# Mutating an antibody against a YlbE-like protein

The surface this antibody covered was mostly helical, with hydrophobic side chains lying beside a basic stretch rich in arginine. It belonged to our target, a YlbE-like protein from Bacillaceae. Every structure here was modelled, and every verdict on binding was a prediction from those models, with nothing measured.

Target sequence: MRKDVMEQLRTNKELIEFVRAQPHWYRKLSRDPRDIYSAQIAALHHFEKTIPHKVQKFSNNVQMASMMMHMFSSMNSQS

Starting antibody Fv: VH: EVQLVQSGPELKKPGASVKVSCKASGYNFTLYMINWVRQAPGQGLEWMGWILAFLDKSTYADDFKGRFVFSLDTSVSTAYLQISSLKAEDTAVYYCERDGGTSNWGQGTLVTVSS VL: DIQVTQSPSSLSASVGDRVTITCITSTDIDNDLNWYQQKPGKVPKLLISGASTLQPGVPSRFSGSGSGTDFTLTISSLQPEDVATYYCLQDESDPHTFGQGTKVEIK

Predicted structure:
């Protein structure tokens, strides 16, 4: 499992709750970390149907994780 | 490298119990699902279920709900399959498989149930 | 539970032949179908994940295709070392479901 994907699962309570409810996404992420984007979209659709008041929090957490991954990538490429 | 090393063959009588071990190495044990798969002699593969430490979750196929129990000991990176009230039809090779990224299989454990 | 019907149950072909094995599922599973090879006396080996993704170290004569309910494993030119039983597995939902297997032999 790629470190950036694991960080999102550890820090995004809504995403990990979604993955617990639909464990095939955990398997997909273990096989191909690029599936994180599809998982986020699927989670968003799930939350819109079940817990719509959490949609904004989830979107913010996804955006924050992307910004952190971009900063880490920039730091690695400079070393 | 990823390795799954299973315990040795077991010969049991009907009504007994058995515990098969699957010791994992070469990866972070808690982050990957362990599948259990059964293969009776001369038969196909049969998915039994999976267990995952990270999600604190396990799932069993219907035919394996009850007498079959998955567990983990993360301190020694080992998965277990326990079968109680053994029946002759439980005679099979039992495989553990690490799922995700790549697929890695244990060597299998033959459990023979005979009166 | 998702039913998986694999065909044929066995086949015999000559070295160099194109071999096709199919799996049909009872419901749409998107691309969540995997193909395994089990050589006689050996443990199963994953060949293809996600319907079409060839695993590292697997010869390019193996390919997978399909989505939804109809899936195909193809061996473009059968080799002697391909004698095995092949299984598909759906892992879209629990319980996961293996096909019954296809035994491939050389004439």
């Amino acid at each position: 499992m790629r470190k950036d994907v694991m960080e999102q699962l550890r820090t995004n309570k809504e995403l990990i709750e979604f993955v617990r409810a639909q464990p095939h996404w955990y398997r997909k992420l273990s096989r191909d970390p690029r599936d994180i984007y599809s998982a986020q979209i699927a989670a968003l659709h799930h939350f819109e149907k079940t817990i719509p008041h959490k949609v904004q929090k989830f979107s913010n957490n996804v955006q924050m994780a992307s910004m952190m991954m971009h900063m880490f990538s920039s730091m690695n490429s400079q070393s | 490298e990823v390795q799954l090393v299973q315990s040795g063959p077991e010969l049991k009588k009907p009504g007994a119990s058995v515990k098969v071990s699957c010791k994992a190495s070469g990866y972070n044990f808690t982050l990957y699902m362990i599948n259990w798969v059964r293969q009776a002699p001369g038969q196909g593969l049969e998915w039994m279920g999976w267990i995952l430490a990270f999600l604190d979750k396990s799932t069993y196929a219907d035919d394996f709900k009850g007498r079959f129990v998955f567990s983990l000991d993360t301190s020694v990176s080992t998965a277990y399959l326990q079968i109680s009230s053994l029946k002759a039809e439980d005679t099979a090779v039992y495989y553990c498989e690490r799922d995700g990224g790549t697929s890695n299989w244990g060597q299998g454990t033959l459990v023979t149930v005979s009166s | 539970d998702i039913q998986v019907t694999q065909s044929p149950s066995s086949l015999s072909a000559s070295v160099g032949d194109r071999v096709t094995i199919t799996c049909i599922t009872s419901t749409d599973i998107d691309n969540d179908l995997n193909w395994y090879q089990q050589k006689p006396g050996k443990v199963p080996k994953l060949l293809i994940s996600g319907a079409s993704t060839l695993q590292p170290g697997v010869p390019s004569r193996f390919s997978g295709s399909g989505s939804g309910t109809d899936f195909t494993l193809t061996i473009s030119s059968l080799q002697p070392e391909d004698v095995a039983t092949y299984y598909c597995l759906q892992d879209e939902s629990d319980p996961h479901t293996f096909g019954q297997g296809t035994k491939v032999e050389i004439k």

Numbering ran sequentially along each chain. I will label binder residues heavy-chain or light-chain; all others are the target's. Each variant was built on, and compared with, the best design so far, which I call the template.

## Heavy-chain F54L

The F54L variant was predicted to bind more avidly than the starting template. In CDR-H2, the phenylalanine had packed against the target's Met6, Leu9, Ile16 and Tyr26, whereas leucine met Leu9 and Arg10. Nearby, heavy-chain Asp56 and Lys57 gained contacts with Arg20, so the benefit may have come from the loop resettling. We carried F54L forward.

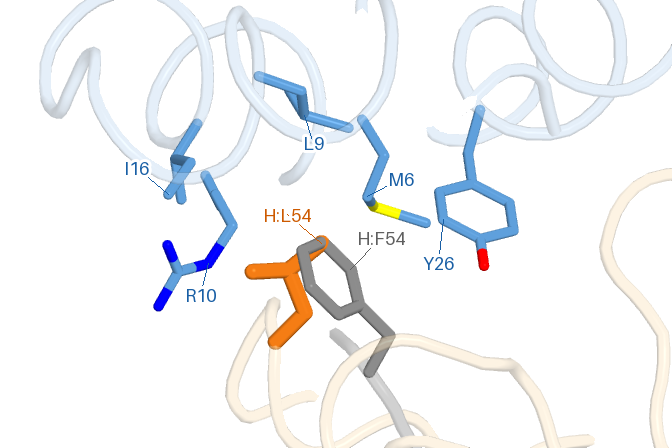
Heavy-chain F54L with target Met6, Leu9, Arg10, Ile16 and Tyr26; the old side chain is gray, the new one orange and the target's residues blue. Each close-up shows one of several predicted models, with close polar atoms joined by dashes; the text follows the consensus of the predictions, so the two can differ.

## Heavy-chain L52V

Against the target, L52V performed far worse than the template in the prediction. This CDR-H2 leucine had rested on Tyr26, and with valine the complex could not be modelled reliably. Valine is shorter and branches nearer the backbone, so it may have fitted that ring poorly.

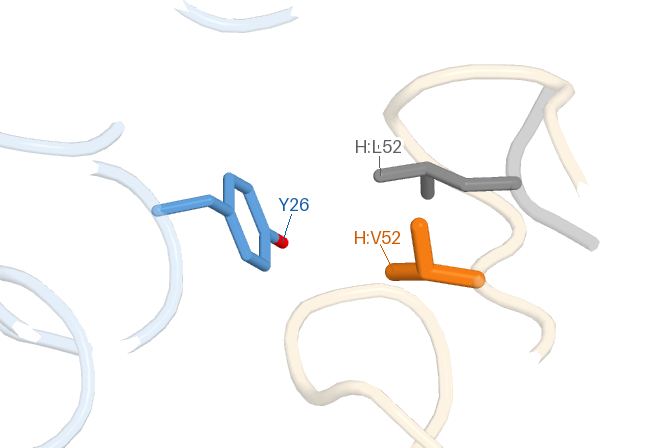
Heavy-chain L52V with target Tyr26.

## Heavy-chain L31Q, light-chain G50L

With L31Q and G50L together, predicted binding suffered badly, and no dependable arrangement emerged. In CDR-H1, heavy-chain Leu31 had packed on Met6 and Arg10, while light-chain Gly50, in CDR-L2, only grazed Arg31. Either polarity against the methionine or bulk beside the arginine could have been responsible.

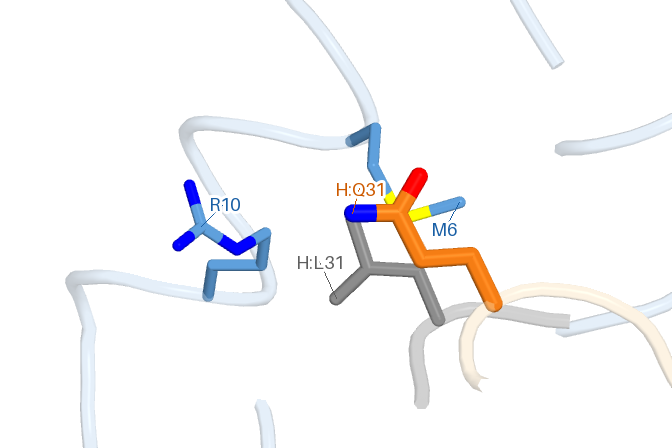
Heavy-chain L31Q with target Met6 and Arg10.

## Heavy-chain L31W and G101E, light-chain E92L

Next came the binder carrying L31W, G101E and E92L, which outperformed the template in predicted binding. Heavy-chain Trp31 gave up Arg10 but spread its broad ring over Met1, Lys3 and Met6, keeping the backbone hydrogen bond to Tyr26. In CDR-H3, where glycine had hardly touched the target, heavy-chain Glu101 hydrogen-bonded to the backbone of Met1 and paired backbones with Ser30. In CDR-L3, light-chain Leu92 packed on His24, which glutamate had only brushed. No single mutation could claim the credit, and all three entered the template.

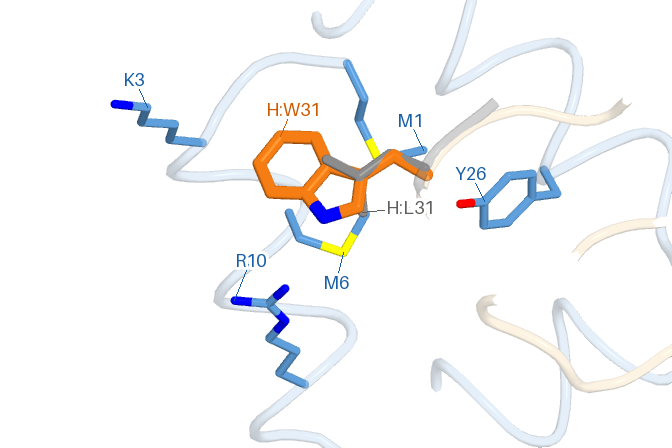
Heavy-chain L31W with target Met1, Lys3, Met6, Arg10 and Tyr26, the old binder laid onto the new pose.

## Heavy-chain L52Y and E101Q, light-chain D91R

The variant combining L52Y, E101Q and D91R was expected to bind far less avidly than the template, and the model could not place it with confidence. It enlarged the residue facing Tyr26, neutralized the one facing Met1, and put a positive charge where light-chain Asp91 had formed a salt bridge with Arg31. Repulsion was plausible, but these effects could not be separated.

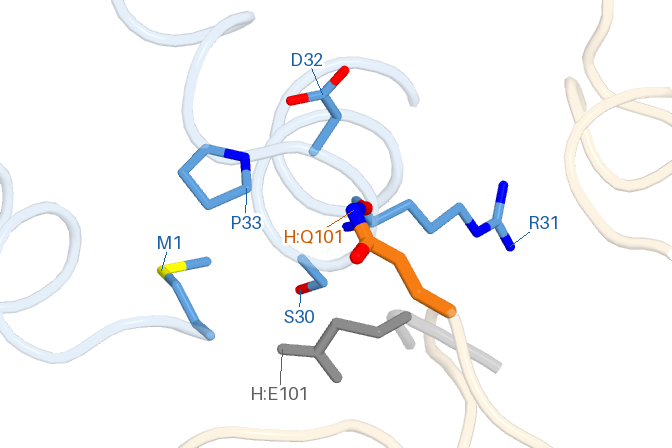
Heavy-chain E101Q with target Met1, Ser30, Arg31, Asp32 and Pro33.

## Heavy-chain L52N and L54G

The L52N and L54G pair performed far worse than the template in the model, leaving no trustworthy complex. Both leucines had packed on Tyr26, and heavy-chain Leu54 also on Met6. An amide and a glycine probably offered too little hydrophobic surface there.

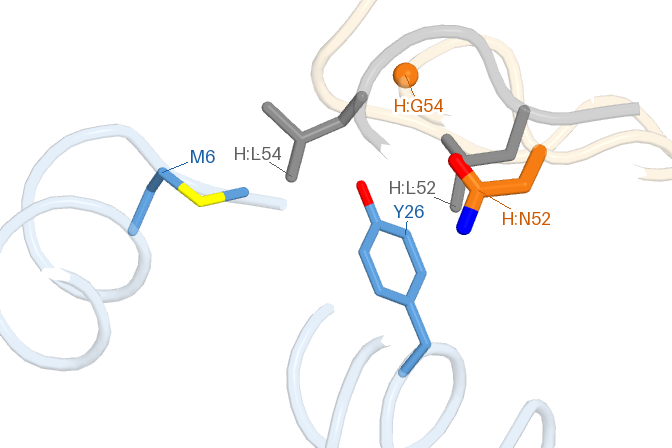
Heavy-chain L52N and L54G with target Met6 and Tyr26.

## Heavy-chain E101D

As for E101D, predicted binding fell sharply. Glutamate had bonded to Met1 and Ser30, but aspartate yielded no convincing pose, despite having the same charge. Glycine had been tolerated here earlier, so lost reach was unlikely to be the whole story. Perhaps the shorter side chain held its charge somewhere unfavorable.

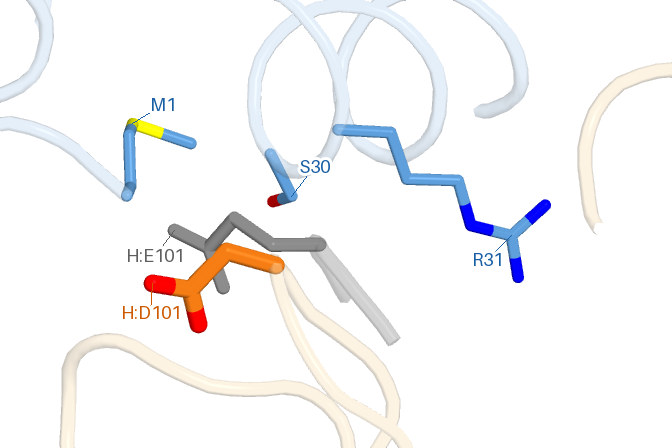
Heavy-chain E101D with target Met1, Ser30 and Arg31.

## Heavy-chain L54F, light-chain D32Q

Then came the binder with L54F and D32Q, which was computed to outperform the template. The restored phenylalanine kept leucine's contacts with Met6 and Tyr26 and added Leu9. In CDR-L1, glutamine traded aspartate's salt bridge with Lys28 for a hydrogen bond and packing against that lysine. Remember that leucine had been preferred at heavy-chain position 54 earlier. Either the surroundings had changed that preference or the glutamine supplied the gain. We kept both mutations.

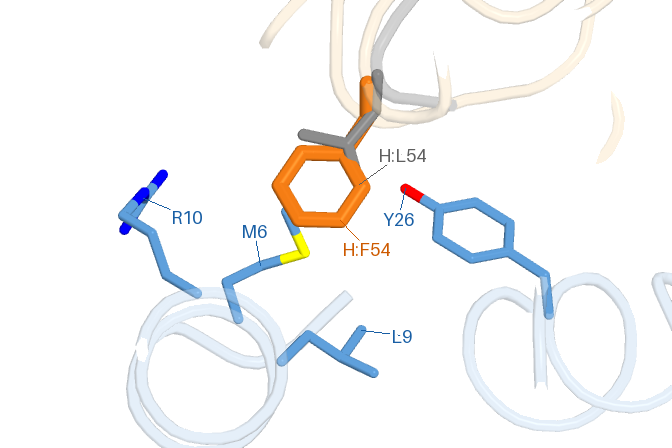
Heavy-chain L54F with target Met6, Leu9, Arg10 and Tyr26.

## Heavy-chain L55S

The L55S variant was predicted to bind less avidly than the template. This CDR-H2 leucine had covered Val19, Arg20 and Tyr26, with a backbone hydrogen bond to Arg20. Serine merely skimmed Arg20, and heavy-chain Lys57 lost its own bond to that residue. A small polar side chain apparently left this patch uncovered.

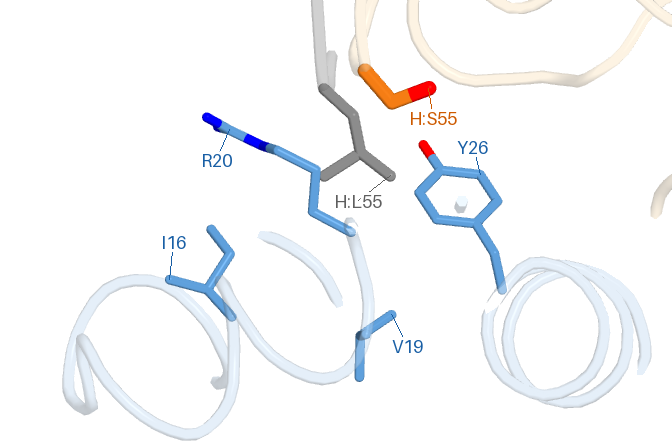
Heavy-chain L55S with target Ile16, Val19, Arg20 and Tyr26.

## Heavy-chain W31F, light-chain D91Y

Against the target, W31F with D91Y was predicted to perform far worse than the template. The smaller ring at heavy-chain position 31 kept Met6 and found Arg10, but let go of Met1 and Lys3. Light-chain Tyr91 lost the aspartate's salt bridge with Arg31 and its backbone hydrogen bond to Arg27. Either loss could have mattered.

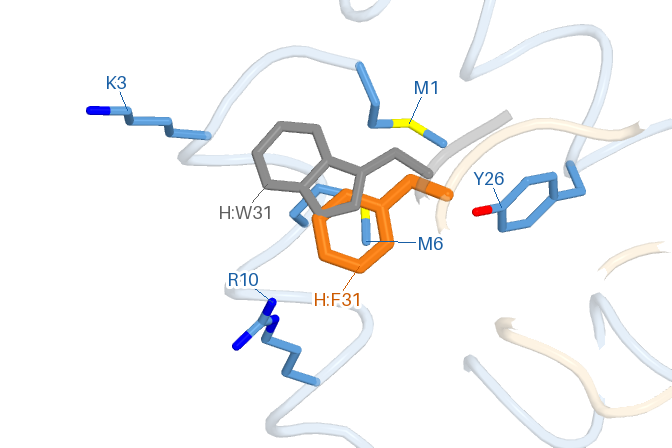
Heavy-chain W31F with target Met1, Lys3, Met6, Arg10 and Tyr26.

## Light-chain S93N

With S93N, predicted binding was essentially unaffected. Neither serine nor asparagine at this CDR-L3 position made a lasting contact with the target, which probably explained the indifference. The template kept its serine.

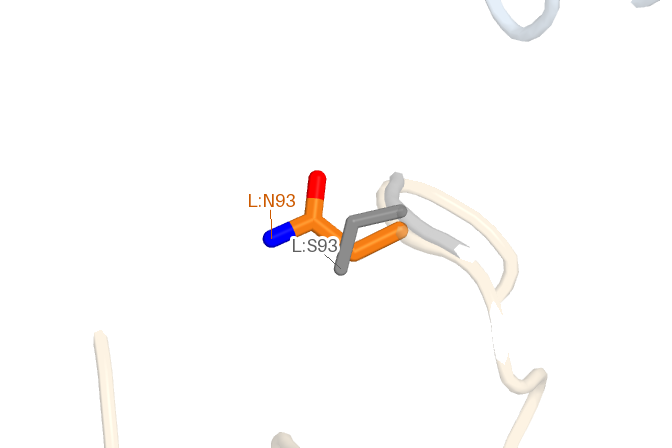
Light-chain S93N, with no target residue close enough to be drawn.

## Heavy-chain L52Y and D99L

The binder carrying L52Y and D99L fell far short of the template in predicted binding. Heavy-chain Tyr52 still met Tyr26 and bonded to the backbone of Met1, but heavy-chain Trp31 and Tyr32 lost some of their own contacts. In CDR-H3, heavy-chain Leu99 packed on Arg27 and Arg31 but could not replace aspartate's salt bridge with Arg31. Both changes were suspects.

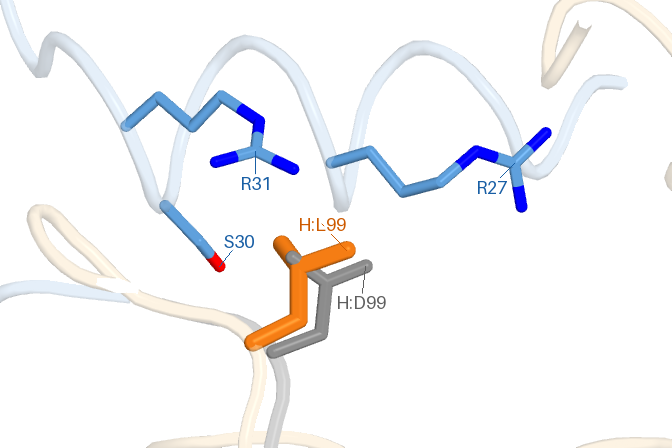
Heavy-chain D99L with target Arg27, Ser30 and Arg31.

## Heavy-chain W31L, light-chain L92Y

The W31L and L92Y variant was expected to bind less avidly than the template. Heavy-chain Leu31 held Met6 but missed Met1 and Lys3, while light-chain Tyr92 exchanged packing on His24 for a backbone hydrogen bond. This suggested that packing was useful at one or both sites.

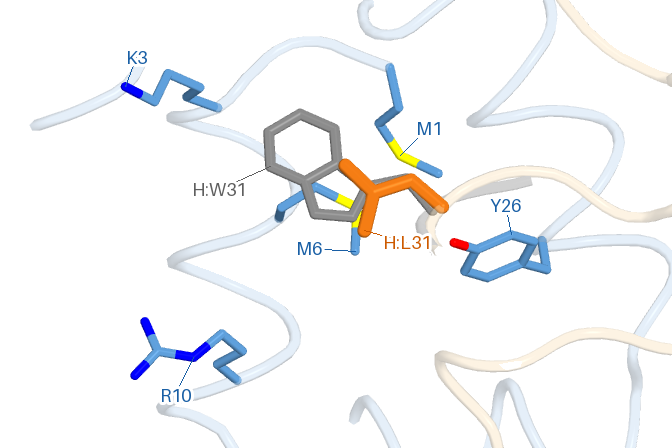
Heavy-chain W31L with target Met1, Lys3, Met6, Arg10 and Tyr26.

## Heavy-chain M33S and D56P, light-chain D94N

Together, M33S, D56P and D94N performed far worse than the template in the prediction, with no credible binding mode. In CDR-H1, heavy-chain Met33 had spanned Pro23, Tyr26 and Arg27, a reach serine lacks. Both aspartates had only lightly touched the target, although proline might have distorted CDR-H2. The cause remained unresolved.

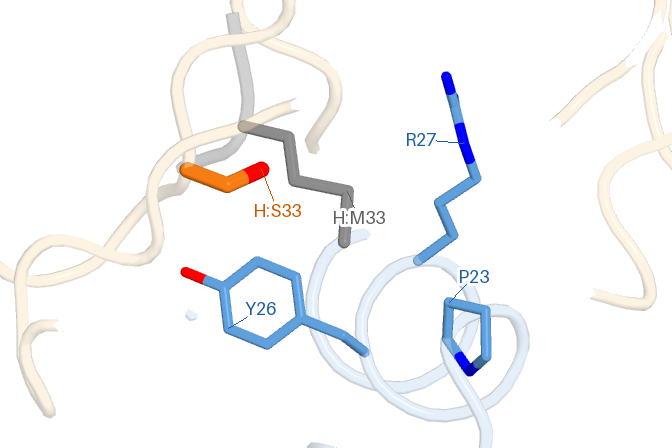
Heavy-chain M33S with target Pro23, Tyr26 and Arg27.

## Light-chain D94L

In the case of D94L, predicted binding suffered greatly. This CDR-L3 aspartate had only brushed Pro23 and Arg27, and leucine actually packed on Pro23. But light-chain Asp91 and His96 both lost hydrogen bonds to Arg27, and new polar contacts elsewhere evidently did not compensate. The aspartate may have helped organize the acidic surroundings of that arginine.

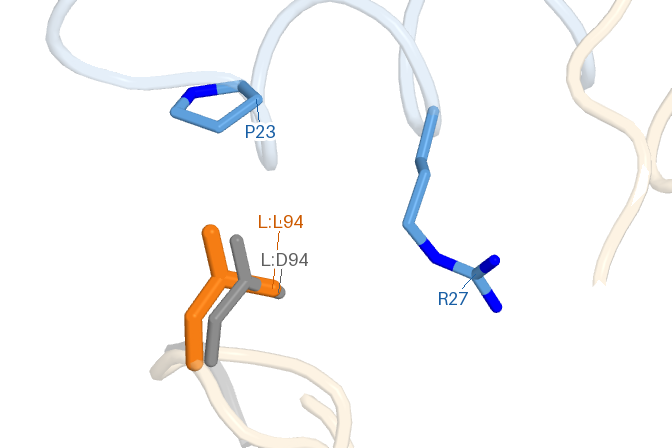
Light-chain D94L with target Pro23 and Arg27.

## Heavy-chain L52M

The binder bearing L52M underperformed the template in modelled binding. Methionine packed on Tyr26 as leucine had, while heavy-chain Tyr32 lost Ser30 and heavy-chain Asp56 gained a backbone bond to Arg20. These small shifts explained little; perhaps a flexible, unbranched side chain fitted less snugly.

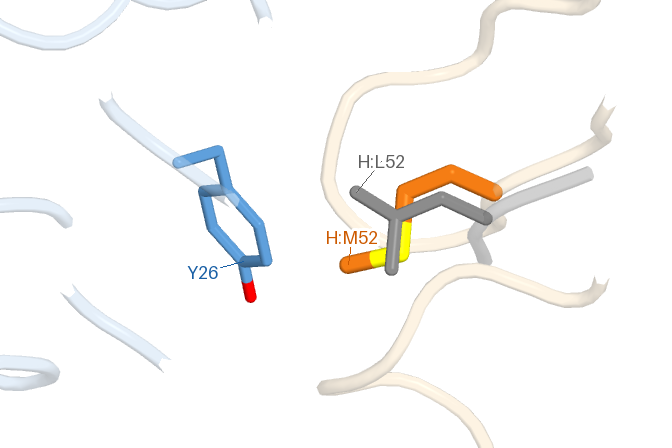
Heavy-chain L52M with target Tyr26.

## Heavy-chain L52Y

On its own, L52Y was predicted to bind far less avidly than the template. Tyrosine kept the Tyr26 contact and bonded to the backbone of Met1. However, heavy-chain Tyr32 lost its bond to Met1, and heavy-chain Trp31 lost both its packing on Met1 and its bond to Tyr26. The larger ring seemed to displace its neighbours. It could also have accounted for the earlier combinations containing L52Y, leaving their other mutations unjudged.

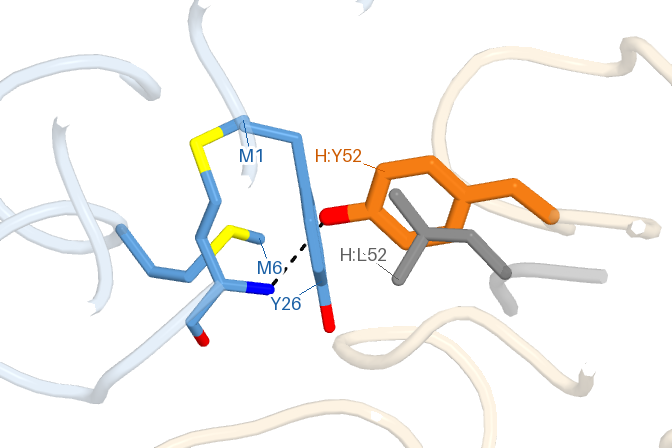
Heavy-chain L52Y with target Met1, Met6 and Tyr26.

## What the predictions favored

The best design was the template left by L54F and D32Q. It differed from the start by heavy-chain L31W and G101E and light-chain D32Q and E92L. Its predicted binding was far better than the start's, with moderate confidence in the modelled interface.

Its sequence: VH: EVQLVQSGPELKKPGASVKVSCKASGYNFTWYMINWVRQAPGQGLEWMGWILAFLDKSTYADDFKGRFVFSLDTSVSTAYLQISSLKAEDTAVYYCERDGETSNWGQGTLVTVSS VL: DIQVTQSPSSLSASVGDRVTITCITSTDIDNQLNWYQQKPGKVPKLLISGASTLQPGVPSRFSGSGSGTDFTLTISSLQPEDVATYYCLQDLSDPHTFGQGTKVEIK

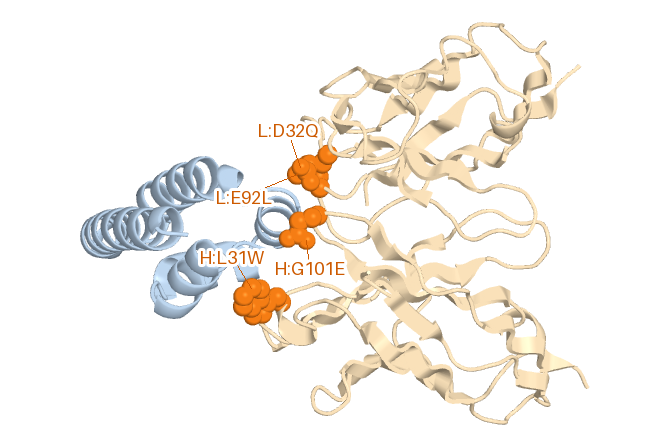
The whole final complex, with the target pale blue, the binder pale orange and side chains that differ from the start as orange spheres.

So what did this target want? Around its Tyr26, the predictions favored well-fitted hydrophobic side chains: leucine at heavy-chain 52 and 55, with Met33 and either phenylalanine or leucine at 54 alongside. Near the target's N-terminus, they favored heavy-chain Trp31 and Glu101. At His24 and Lys28, light-chain Leu92 and Gln32 served well. The four retained mutations, though, were all introduced in combinations.

Facing Arg27 and Arg31, the favored designs kept light-chain Asp91 and heavy-chain Asp99 for salt bridges, supported by light-chain Asp94 and His96. Of these, only light-chain Asp94 was changed alone. The clearest things to avoid, according to the predictions, were reshaping heavy-chain Leu52, shrinking heavy-chain Leu55 to serine, shortening heavy-chain Glu101 to aspartate, and trading light-chain Asp94 for a hydrophobic contact.